# Shaping a minibinder against dual specificity protein phosphatase 23

The binder covers a patch made mostly of loops on dual specificity protein phosphatase 23 from sharks (Selachii). Acidic, basic and hydrophobic side chains lie close together on this surface.

Target sequence, possibly one domain of the protein: MTSRCALNRCGELKMASAPHNFSWIEPNKLAGMAMPRLPAHYQYLFDNGIQNLVTLCERKPPYHDTCPGVKIHHIKINDFCSPSFEQIKRFLAIVDEANAKGEGVGVHCLHGLGRTGTMLACYLVKSKKMAGVDAIAEIRRIRHGSIETSGQEKTIIQFHHHIK

Starting design, a helical minibinder of 77 residues: GLVAEIRRLAADPNSTDAEFDKLLVEFKRLAEEGPEADSKLRAVVKILDKASENPKFRKPKDNFVKAYQEFRLGLQQ

Backbone model:
């Protein structure tokens, strides 16, 4: 039997609302979003099959401990910086492991654009065998404004070459 | 304002590091005013990041990114 996030701390009716900038890259498998800021954001994640949240922020997001059904994975990347290849590989391993169990994964940074978009593009590079330029274009099509720096763009392209 | 001045310097092939250093002081002053400055400060960094495709602007870009990162860390405490 699967554990569920059922009620808030006070036994009140569950409230769920999508985190800002929420969208699926691959339905039921991987979604991007801005930093969750409310317990209701975590309830939304759980209700939509996201039992794993990867946080790319300098610190864990507020209220992260209010929904035990959503496991937090912290891969710290400073704002306007790029992930290392080891951080990308760790992210992709989390996605692969969760998806193998039928669980979805969410990934977020502050706005859900720069660091988040970079990881999502790297997912497309690996899982869809896309060239880095094509993965960048596809993530930007789905999530307008994604991948905020030239360093982030270069990292995605270099990651593709790294795993060829 | 600060955003407009950064745009001007980033478009000027003759702009100097000293001119950017002057605006960095203003950037840090605005950061001291609190979280309402975030959208303006982030806009400045985005302008400089795009400009830094030209190597002339890499050093100013790095300086402003560092200052912005410090601002963000201060807000998360």
């Amino acid at each position: 039997m699967t554990s569920r996030c059922a009620l808030n701390r006070c036994g009140e009716l569950k409230m769920a609302s999508a985190p800002h900038n929420f969208s699926w890259i691959e339905p039921n498998k991987l979604a991007g979003m801005a930093m969750p800021r409310l317990p209701a954001h975590y309830q939304y994640l759980f209700d939509n099959g996201i039992q794993n949240l990867v946080t790319l922020c300098e610190r864990k997001p507020p209220y992260h401990d209010t929904c035990p059904g959503v496991k937090i994975h912290h891969i710290k990347i400073n704002d306007f910086c790029s992930p290392s290849f080891e951080q990308i590989k760790r992210f992709l391993a989390i996605v692969d492991e969760a998806n193998a169990k039928g669980e979805g994964v969410g990934v977020h940074c502050l706005h859900g654009l720069g660091r988040t978009g970079t990881m999502l593009a790297c997912y497309l590079v690996k899982s869809k065998k896309m060239a880095g330029v094509d993965a960048i274009a596809e993530i930007r099509r789905i999530r307008h404004g994604s991948i905020e720096t030239s360093g982030q763009e270069k990292t995605i392209i270099q990651f593709h070459h790294h795993i060829k | 304002g600060l955003v407009a001045e950064i745009r001007r310097l980033a478009a000027d092939p003759n702009s100097t590091d000293a001119e950017f250093d002057k605006l960095l002081v203003e950037f840090k002053r605005l950061a001291e005013e609190g979280p309402e400055a975030d959208s303006k400060l982030r806009a400045v960094v985005k302008i400089l990041d795009k400009a830094s495709e030209n190597p002339k602007f890499r050093k100013p870009k790095d300086n402003f990114v560092k200052a912005y990162q410090e601002f963000r860390l201060g807000l998360q405490q």

Nothing here has been made or tested; all structures and binding outcomes are predictions.

From binder helix 3, Arg42 forms salt bridges with target Asp79 and Glu148 and rests against Phe80 and His111. Binder Val45 and Lys46 also meet Phe80, Lys46 pairs with Glu148, and Asp49 reaches target Thr149 and Ser150. From helix 4, Tyr68, Gln69, Arg72 and Leu73 contact target Phe80, Asp79, Leu110 and Glu58, respectively.

Every substitution is in the binder. Each mutant is built on the running best, initially the starting design, and compared with it.

## Asp49→Glu/Gln69→Ser/Arg72→Lys

This mutant's predicted interface is far worse than that of the running best. Binder Asp49 and Gln69 originally hydrogen-bond to the target backbone at Ser150 and Asp79, while Arg72 leans on Leu110. Backbone bonds demand precise reach, so lengthening one side chain and shortening another could break them. The mutant cannot be placed reliably on the target, however, and no single substitution can be blamed.

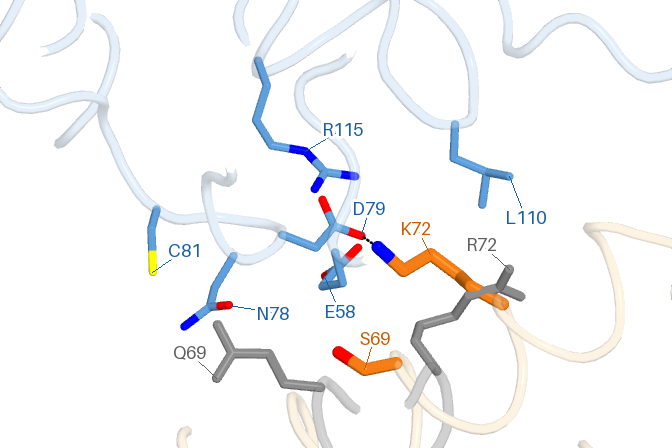
Arg72→Lys and Gln69→Ser near target Glu58, Asp79 and Leu110, with old side chains gray, new ones orange and target residues blue. The close-ups each come from a single predicted structure, whose polar contacts are dashed; the discussion ignores those that don't recur across predictions.

## Lys46→Tyr/Asp49→Thr

With these two substitutions in helix 3, the complex is expected to form much less readily. Tyrosine lacks the charge that pairs Lys46 with target Glu148, and threonine may not reproduce the bond from Asp49 to the Ser150 backbone. Both explanations are inferences, since no dependable binding geometry emerges.

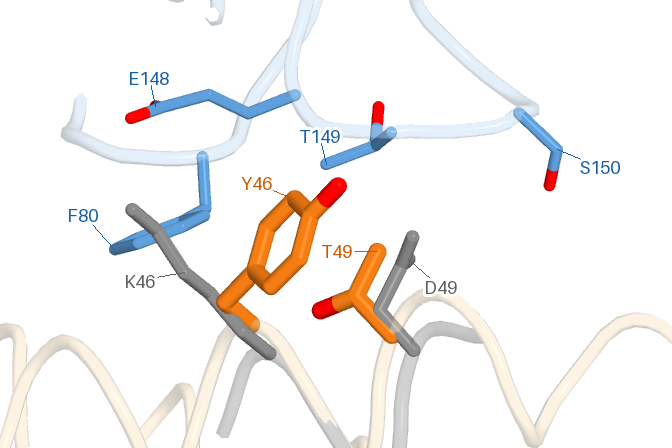
Asp49→Thr and Lys46→Tyr beside target Phe80, Glu148, Thr149 and Ser150.

## Asp49→Thr/Val65→Phe/Gln77→Tyr

When this trio is introduced, the modelled complex is much weaker, and its arrangement is again uncertain. Before substitution, binder Val65 only grazes target Phe80, and the terminal Gln77 only grazes Arg59. All three mutants so far replace Asp49, which suggests that its backbone bond matters, though other changes accompany it each time.

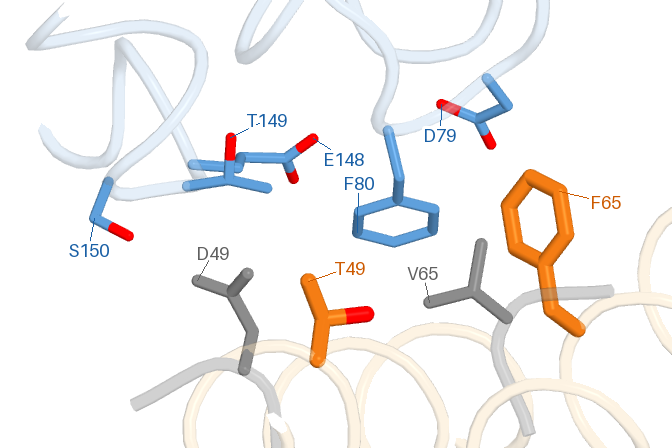
Asp49→Thr and Val65→Phe with target Asp79, Phe80, Thr149 and Ser150.

## Asn63→Glu

The binder's predicted grip stays about as it was. Position 63 in helix 4 makes no lasting target contact as either residue. Elsewhere, binder Gln76 gains a hydrogen bond to target Glu58 without an evident benefit. The starting design remains the running best.

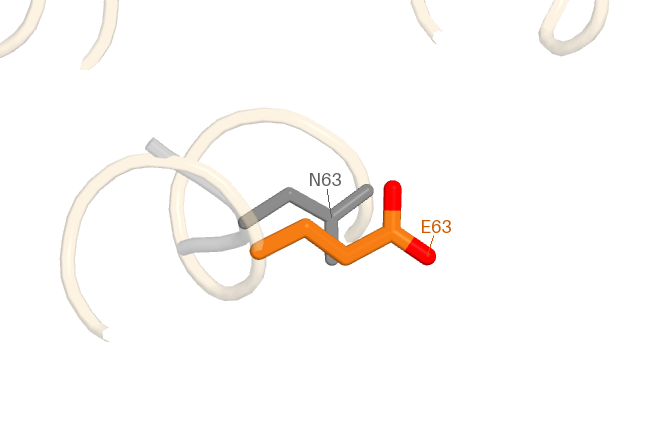
Asn63→Glu, with no target residue close enough to draw.

## Arg42→Ala/Val65→Ile/Arg72→Gln

The computed interface is far poorer than that of the running best, and the mutant has no trustworthy placement. Alanine can supply neither the salt bridges from Arg42 to target Asp79 and Glu148 nor its reach to Phe80 and His111. That is a plausible cause, but the two helix 4 substitutions cannot be judged separately here.

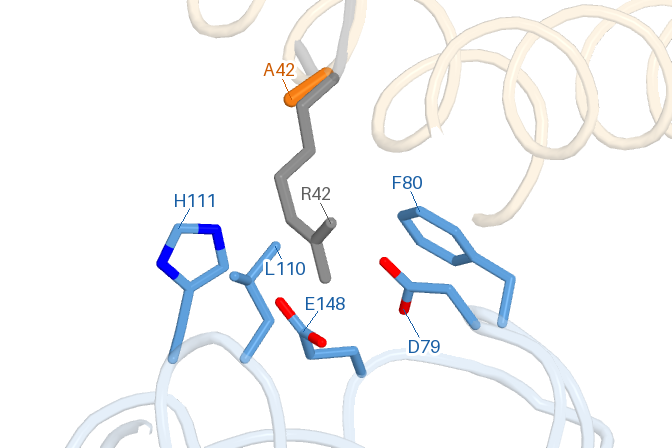
Arg42→Ala, laid onto the earlier design's pose, among target Asp79, Phe80, His111 and Glu148.

## Arg7→Glu/Asp21→Glu/Asp62→Glu

The complex is predicted to form more readily, and this mutant becomes the running best. The three positions, in helices 1, 2 and 4, have no persistent target contact before or after. Binder Tyr68 gains packing against target Asp79, while Lys46 leaves Phe80 and Leu73 leaves Glu58. These shifts do not clearly explain the gain. All three glutamates are carried forward.

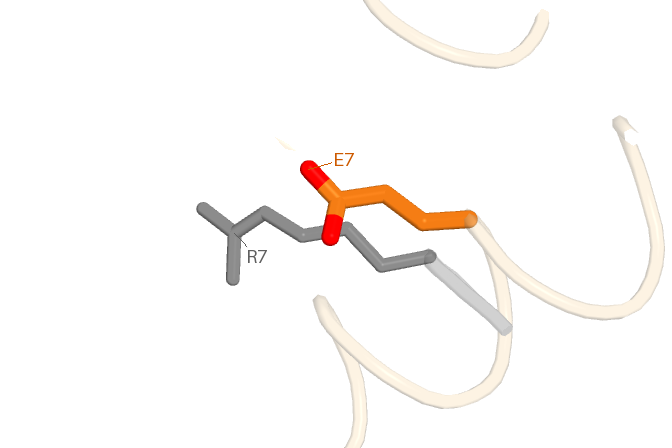
Arg7→Glu, too far from the target for any of its residues to appear.

## Val65→Ile

With isoleucine at this helix 4 position, the modelled complex is tighter. In the running best, Val65 now sits against target Phe80, and isoleucine keeps that contact. Its extra carbon probably fits the ring more snugly. The substitution is retained, and its earlier appearance alongside Arg42→Ala shows how a useful change can be hidden in a group.

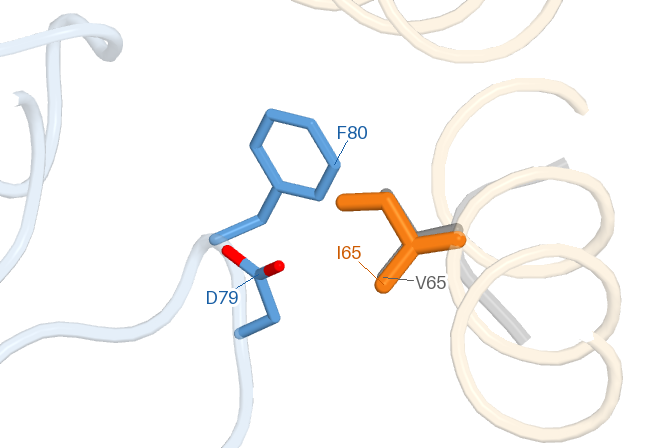
Val65→Ile next to target Asp79 and Phe80.

## Ala18→Glu/Arg72→Ser

These substitutions greatly tighten the predicted grip, and both enter the running best. Binder Arg72 packs against target Leu110 but also brings its positive charge close to target Arg37. The small, neutral serine only brushes Glu58, Asp79 and Leu110. Meanwhile, binder Leu73 regains Glu58, and Leu75 settles against Leu110 and hydrogen-bonds through its backbone to Arg37.

Removing charge and bulk probably lets the end of helix 4 approach the target. Position 18, in helix 2, makes no stable target contact either way, but its contribution has not been separated from that of serine.

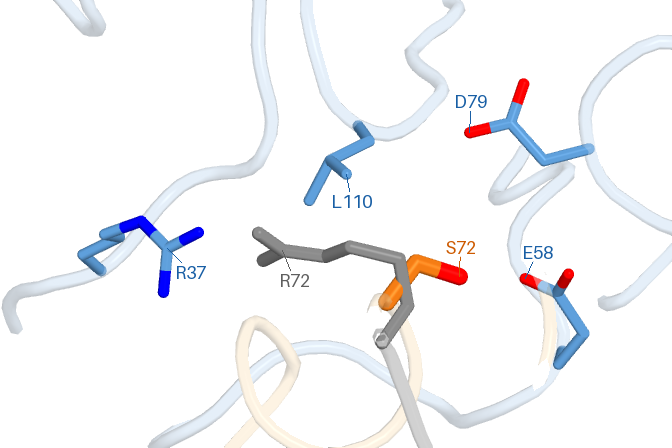
Arg72→Ser surrounded by target Arg37, Glu58, Asp79 and Leu110.

## Arg42→Met

The predicted interface falls far below that of the running best. Methionine keeps the contact with target His111 but loses Phe80 and both salt bridges, to Asp79 and Glu148. New contacts elsewhere, including a hydrogen bond from binder Ser72 to Asp79, do not compensate. This single substitution shows that Arg42 matters, most likely because it combines length with a positive charge between two carboxylates.

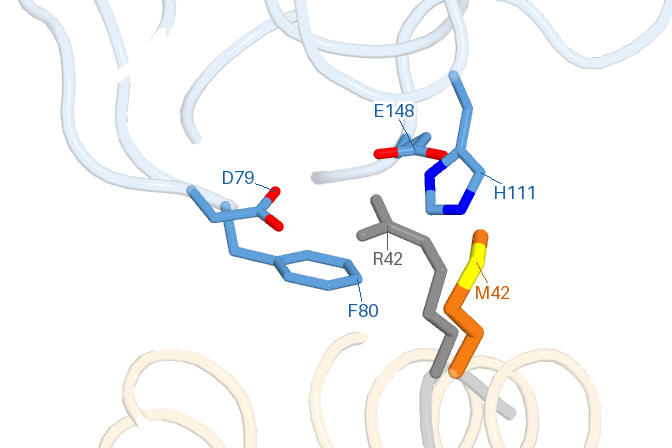
Arg42→Met with target Asp79, Phe80, His111 and Glu148.

## Asp38→Leu

After this substitution in helix 3, the complex is expected to form far less readily. In the running best, Asp38 hydrogen-bonds to target His111. Leucine touches the histidine but cannot make that bond, and binder Leu75 also loses its packing on Leu110. Nonpolar contact appears to be a poor replacement for a polar partner here.

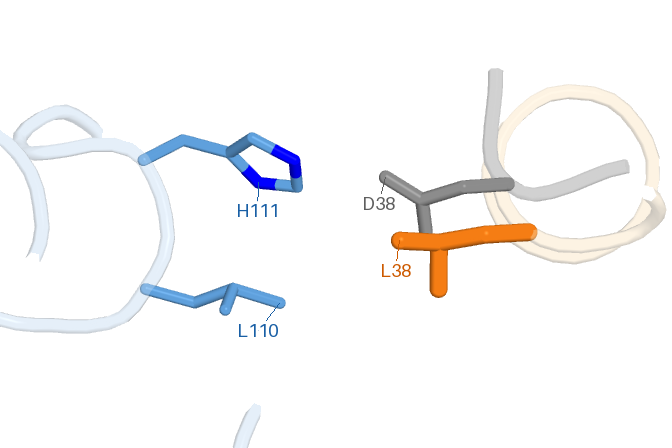
Asp38→Leu beside target Leu110 and His111.

## Gln69→Tyr

Introducing tyrosine makes the computed complex weaker. The glutamine amide hydrogen-bonds to the backbone of target Asp79, whereas the ring lies against Glu58. The neighboring binder Tyr68 also loses its contact with Asp79. The added packing seems to be worth less than the hold on the Asp79 loop.

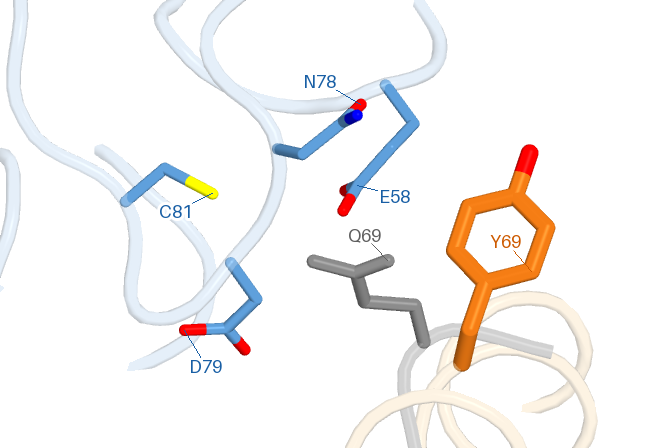
Gln69→Tyr near target Glu58, Asn78 and Asp79.

## Arg42→Asn/Leu75→Ala/Gln77→Met

The binder's modelled grip is loosened greatly. Asn42 retains only the contact with target Phe80, giving up His111 and both salt bridges. Ala75 keeps the backbone bond to Arg37, which needs no particular side chain, but no longer reaches Leu110. Met77, like the glutamine it replaces, scarcely meets the target. Losing arginine could account for much of the drop, although the substitutions are not isolated.

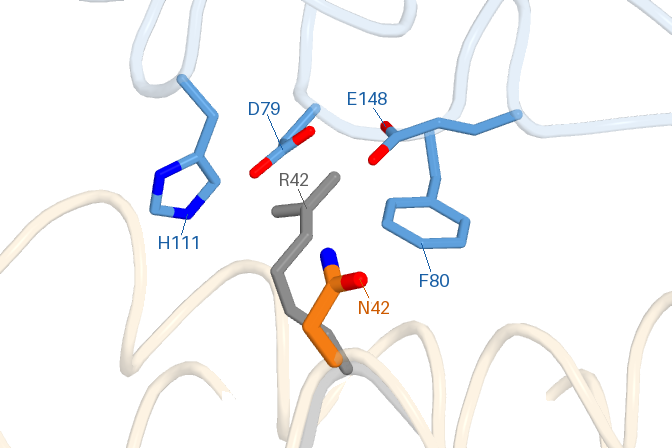
Arg42→Asn facing target Asp79, Phe80, His111 and Glu148.

## Asp38→Glu/Val45→Met/Gln69→Met

This interface is predicted to be much worse than that of the running best. Glu38 still hydrogen-bonds to target His111, and Met45 still packs against Phe80. Met69, however, exchanges the bond to the Asp79 backbone for packing on Asn78, and binder Gln76 loses packing and a backbone bond at Glu58. The missing bonds may explain the result, but the longer side chains at 38 and 45 could also disturb the fit.

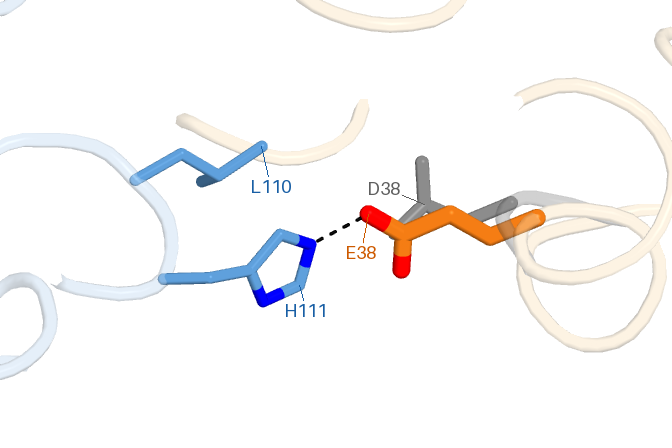
Asp38→Glu alongside target Leu110 and His111.

## Gln69→Thr/Gln77→Met

The mutant is expected to form its complex less readily. Threonine is polar but apparently too short to reach the backbone of target Asp79, and it finds no other steady partner. Binder Tyr68 again loses Asp79. Position 77 remains marginal, so position 69 is the likelier cause.

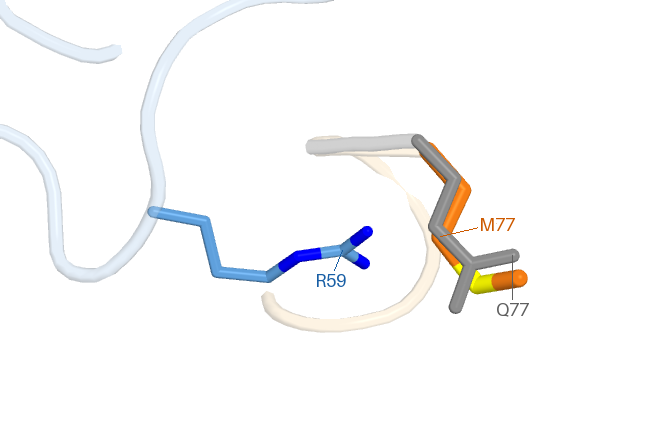
Gln77→Met near target Arg59.

## Asp38→Gln/Ser72→Met/Gln76→Thr

With these changes, the predicted complex is far weaker. Gln38 loses the bond to target His111 and merely skims Leu110, while Met72 finds no consistent contact. In the binder's tail, Gln76 packs against target Met35 and Glu58, and hydrogen-bonds to Glu58 and to the backbone of both Glu58 and Arg59. Threonine engages only Arg59.

Binder Ile65 also leaves Phe80, and Gln69 loses its bond to Asp79. Such scattered losses suggest that the whole binder shifts.

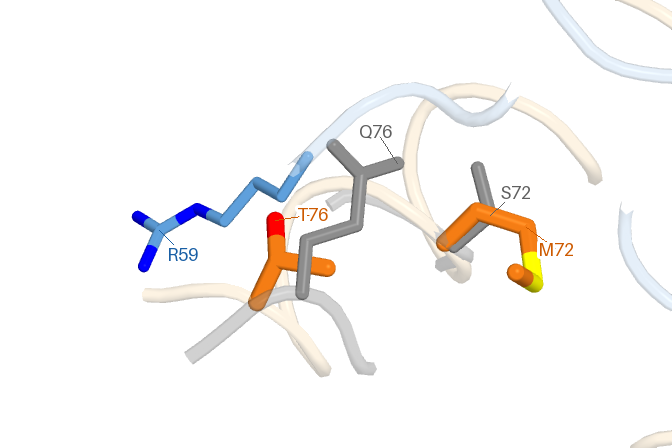
Gln76→Thr and Ser72→Met with target Arg59, the old binder laid onto the new pose.

## Arg42→Phe/Leu73→Lys/Gln77→Asp

The computed grip becomes much looser. Phe42 packs against target Phe80 and Glu148 but cannot form salt bridges, and binder Lys46 loses its own bridge to Glu148. Lys73 hardly reaches Glu58, on which leucine rested. Asp77 does gain a salt bridge with target Arg59, but this peripheral pair seems unable to offset the losses in helix 3.

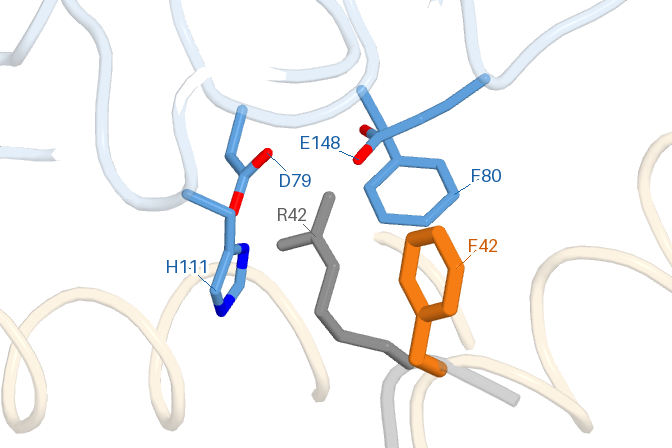
Arg42→Phe amid target Asp79, Phe80, His111 and Glu148.

## Tyr68→Trp

The predicted interface is worse than that of the running best. Tryptophan preserves tyrosine's packing against target Asp79 and Phe80, adds a hydrogen bond to Asp79, and reaches His111. The contacts do not explain the decline, though the larger ring may fit less comfortably.

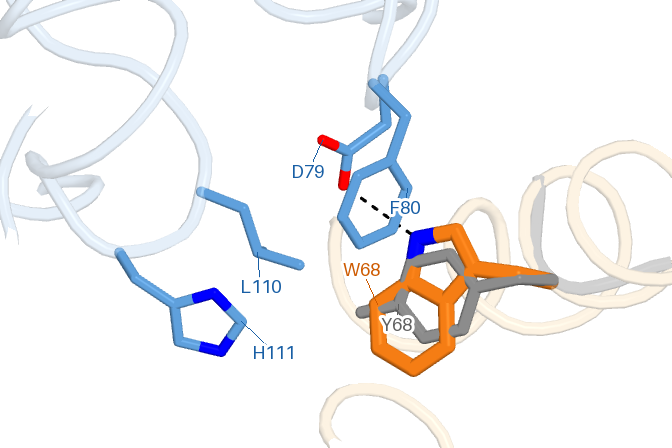
Tyr68→Trp with target Asp79, Phe80, Leu110 and His111.

## The final design

The best design overall carries Arg7→Glu/Ala18→Glu/Asp21→Glu/Asp62→Glu/Val65→Ile/Arg72→Ser. It is predicted to bind far better than the starting design, and its interface is modelled with confidence.

Final sequence: GLVAEIERLAADPNSTDEEFEKLLVEFKRLAEEGPEADSKLRAVVKILDKASENPKFRKPKENFIKAYQEFSLGLQQ

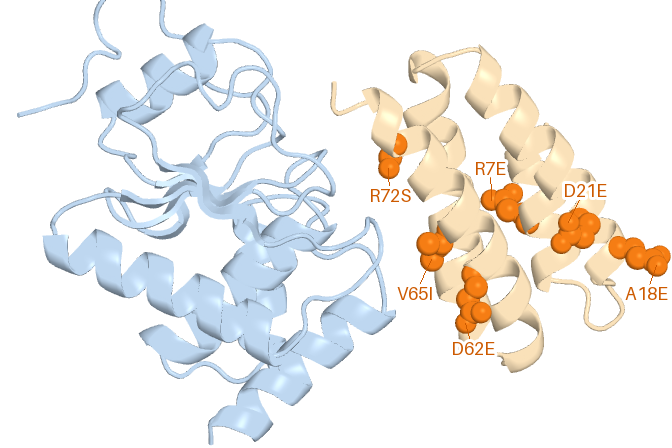
The whole final complex, with the target pale blue, the binder pale orange and the side chains that differ from the start as orange spheres.

## What the target wants from a binder

In helix 3, the predictions favor Arg42 bridging target Asp79 and Glu148, and Asp38 hydrogen-bonding to His111. Binder Lys46 adds a positive partner for Glu148, and Asp49 bonds to the Ser150 backbone, though these two were changed only in combinations.

Around target Phe80, the favored side chains are hydrophobic or aromatic and not oversized: Val45, Ile65 and Tyr68, with isoleucine preferred to valine at 65 and tyrosine to tryptophan at 68. Binder Gln69 supplies the length and amide to reach the Asp79 backbone. A small, neutral Ser72 appears to let Leu73 meet target Glu58 and Leu75 meet Arg37 and Leu110, while Gln76 holds the Glu58–Arg59 loop.

The predictions argue against neutralizing position 42, trading the hydrogen bonds at 38 and 69 for packing, and, more tentatively, placing a long positive side chain near target Arg37. They also caution against judging a substitution only by the contacts it adds.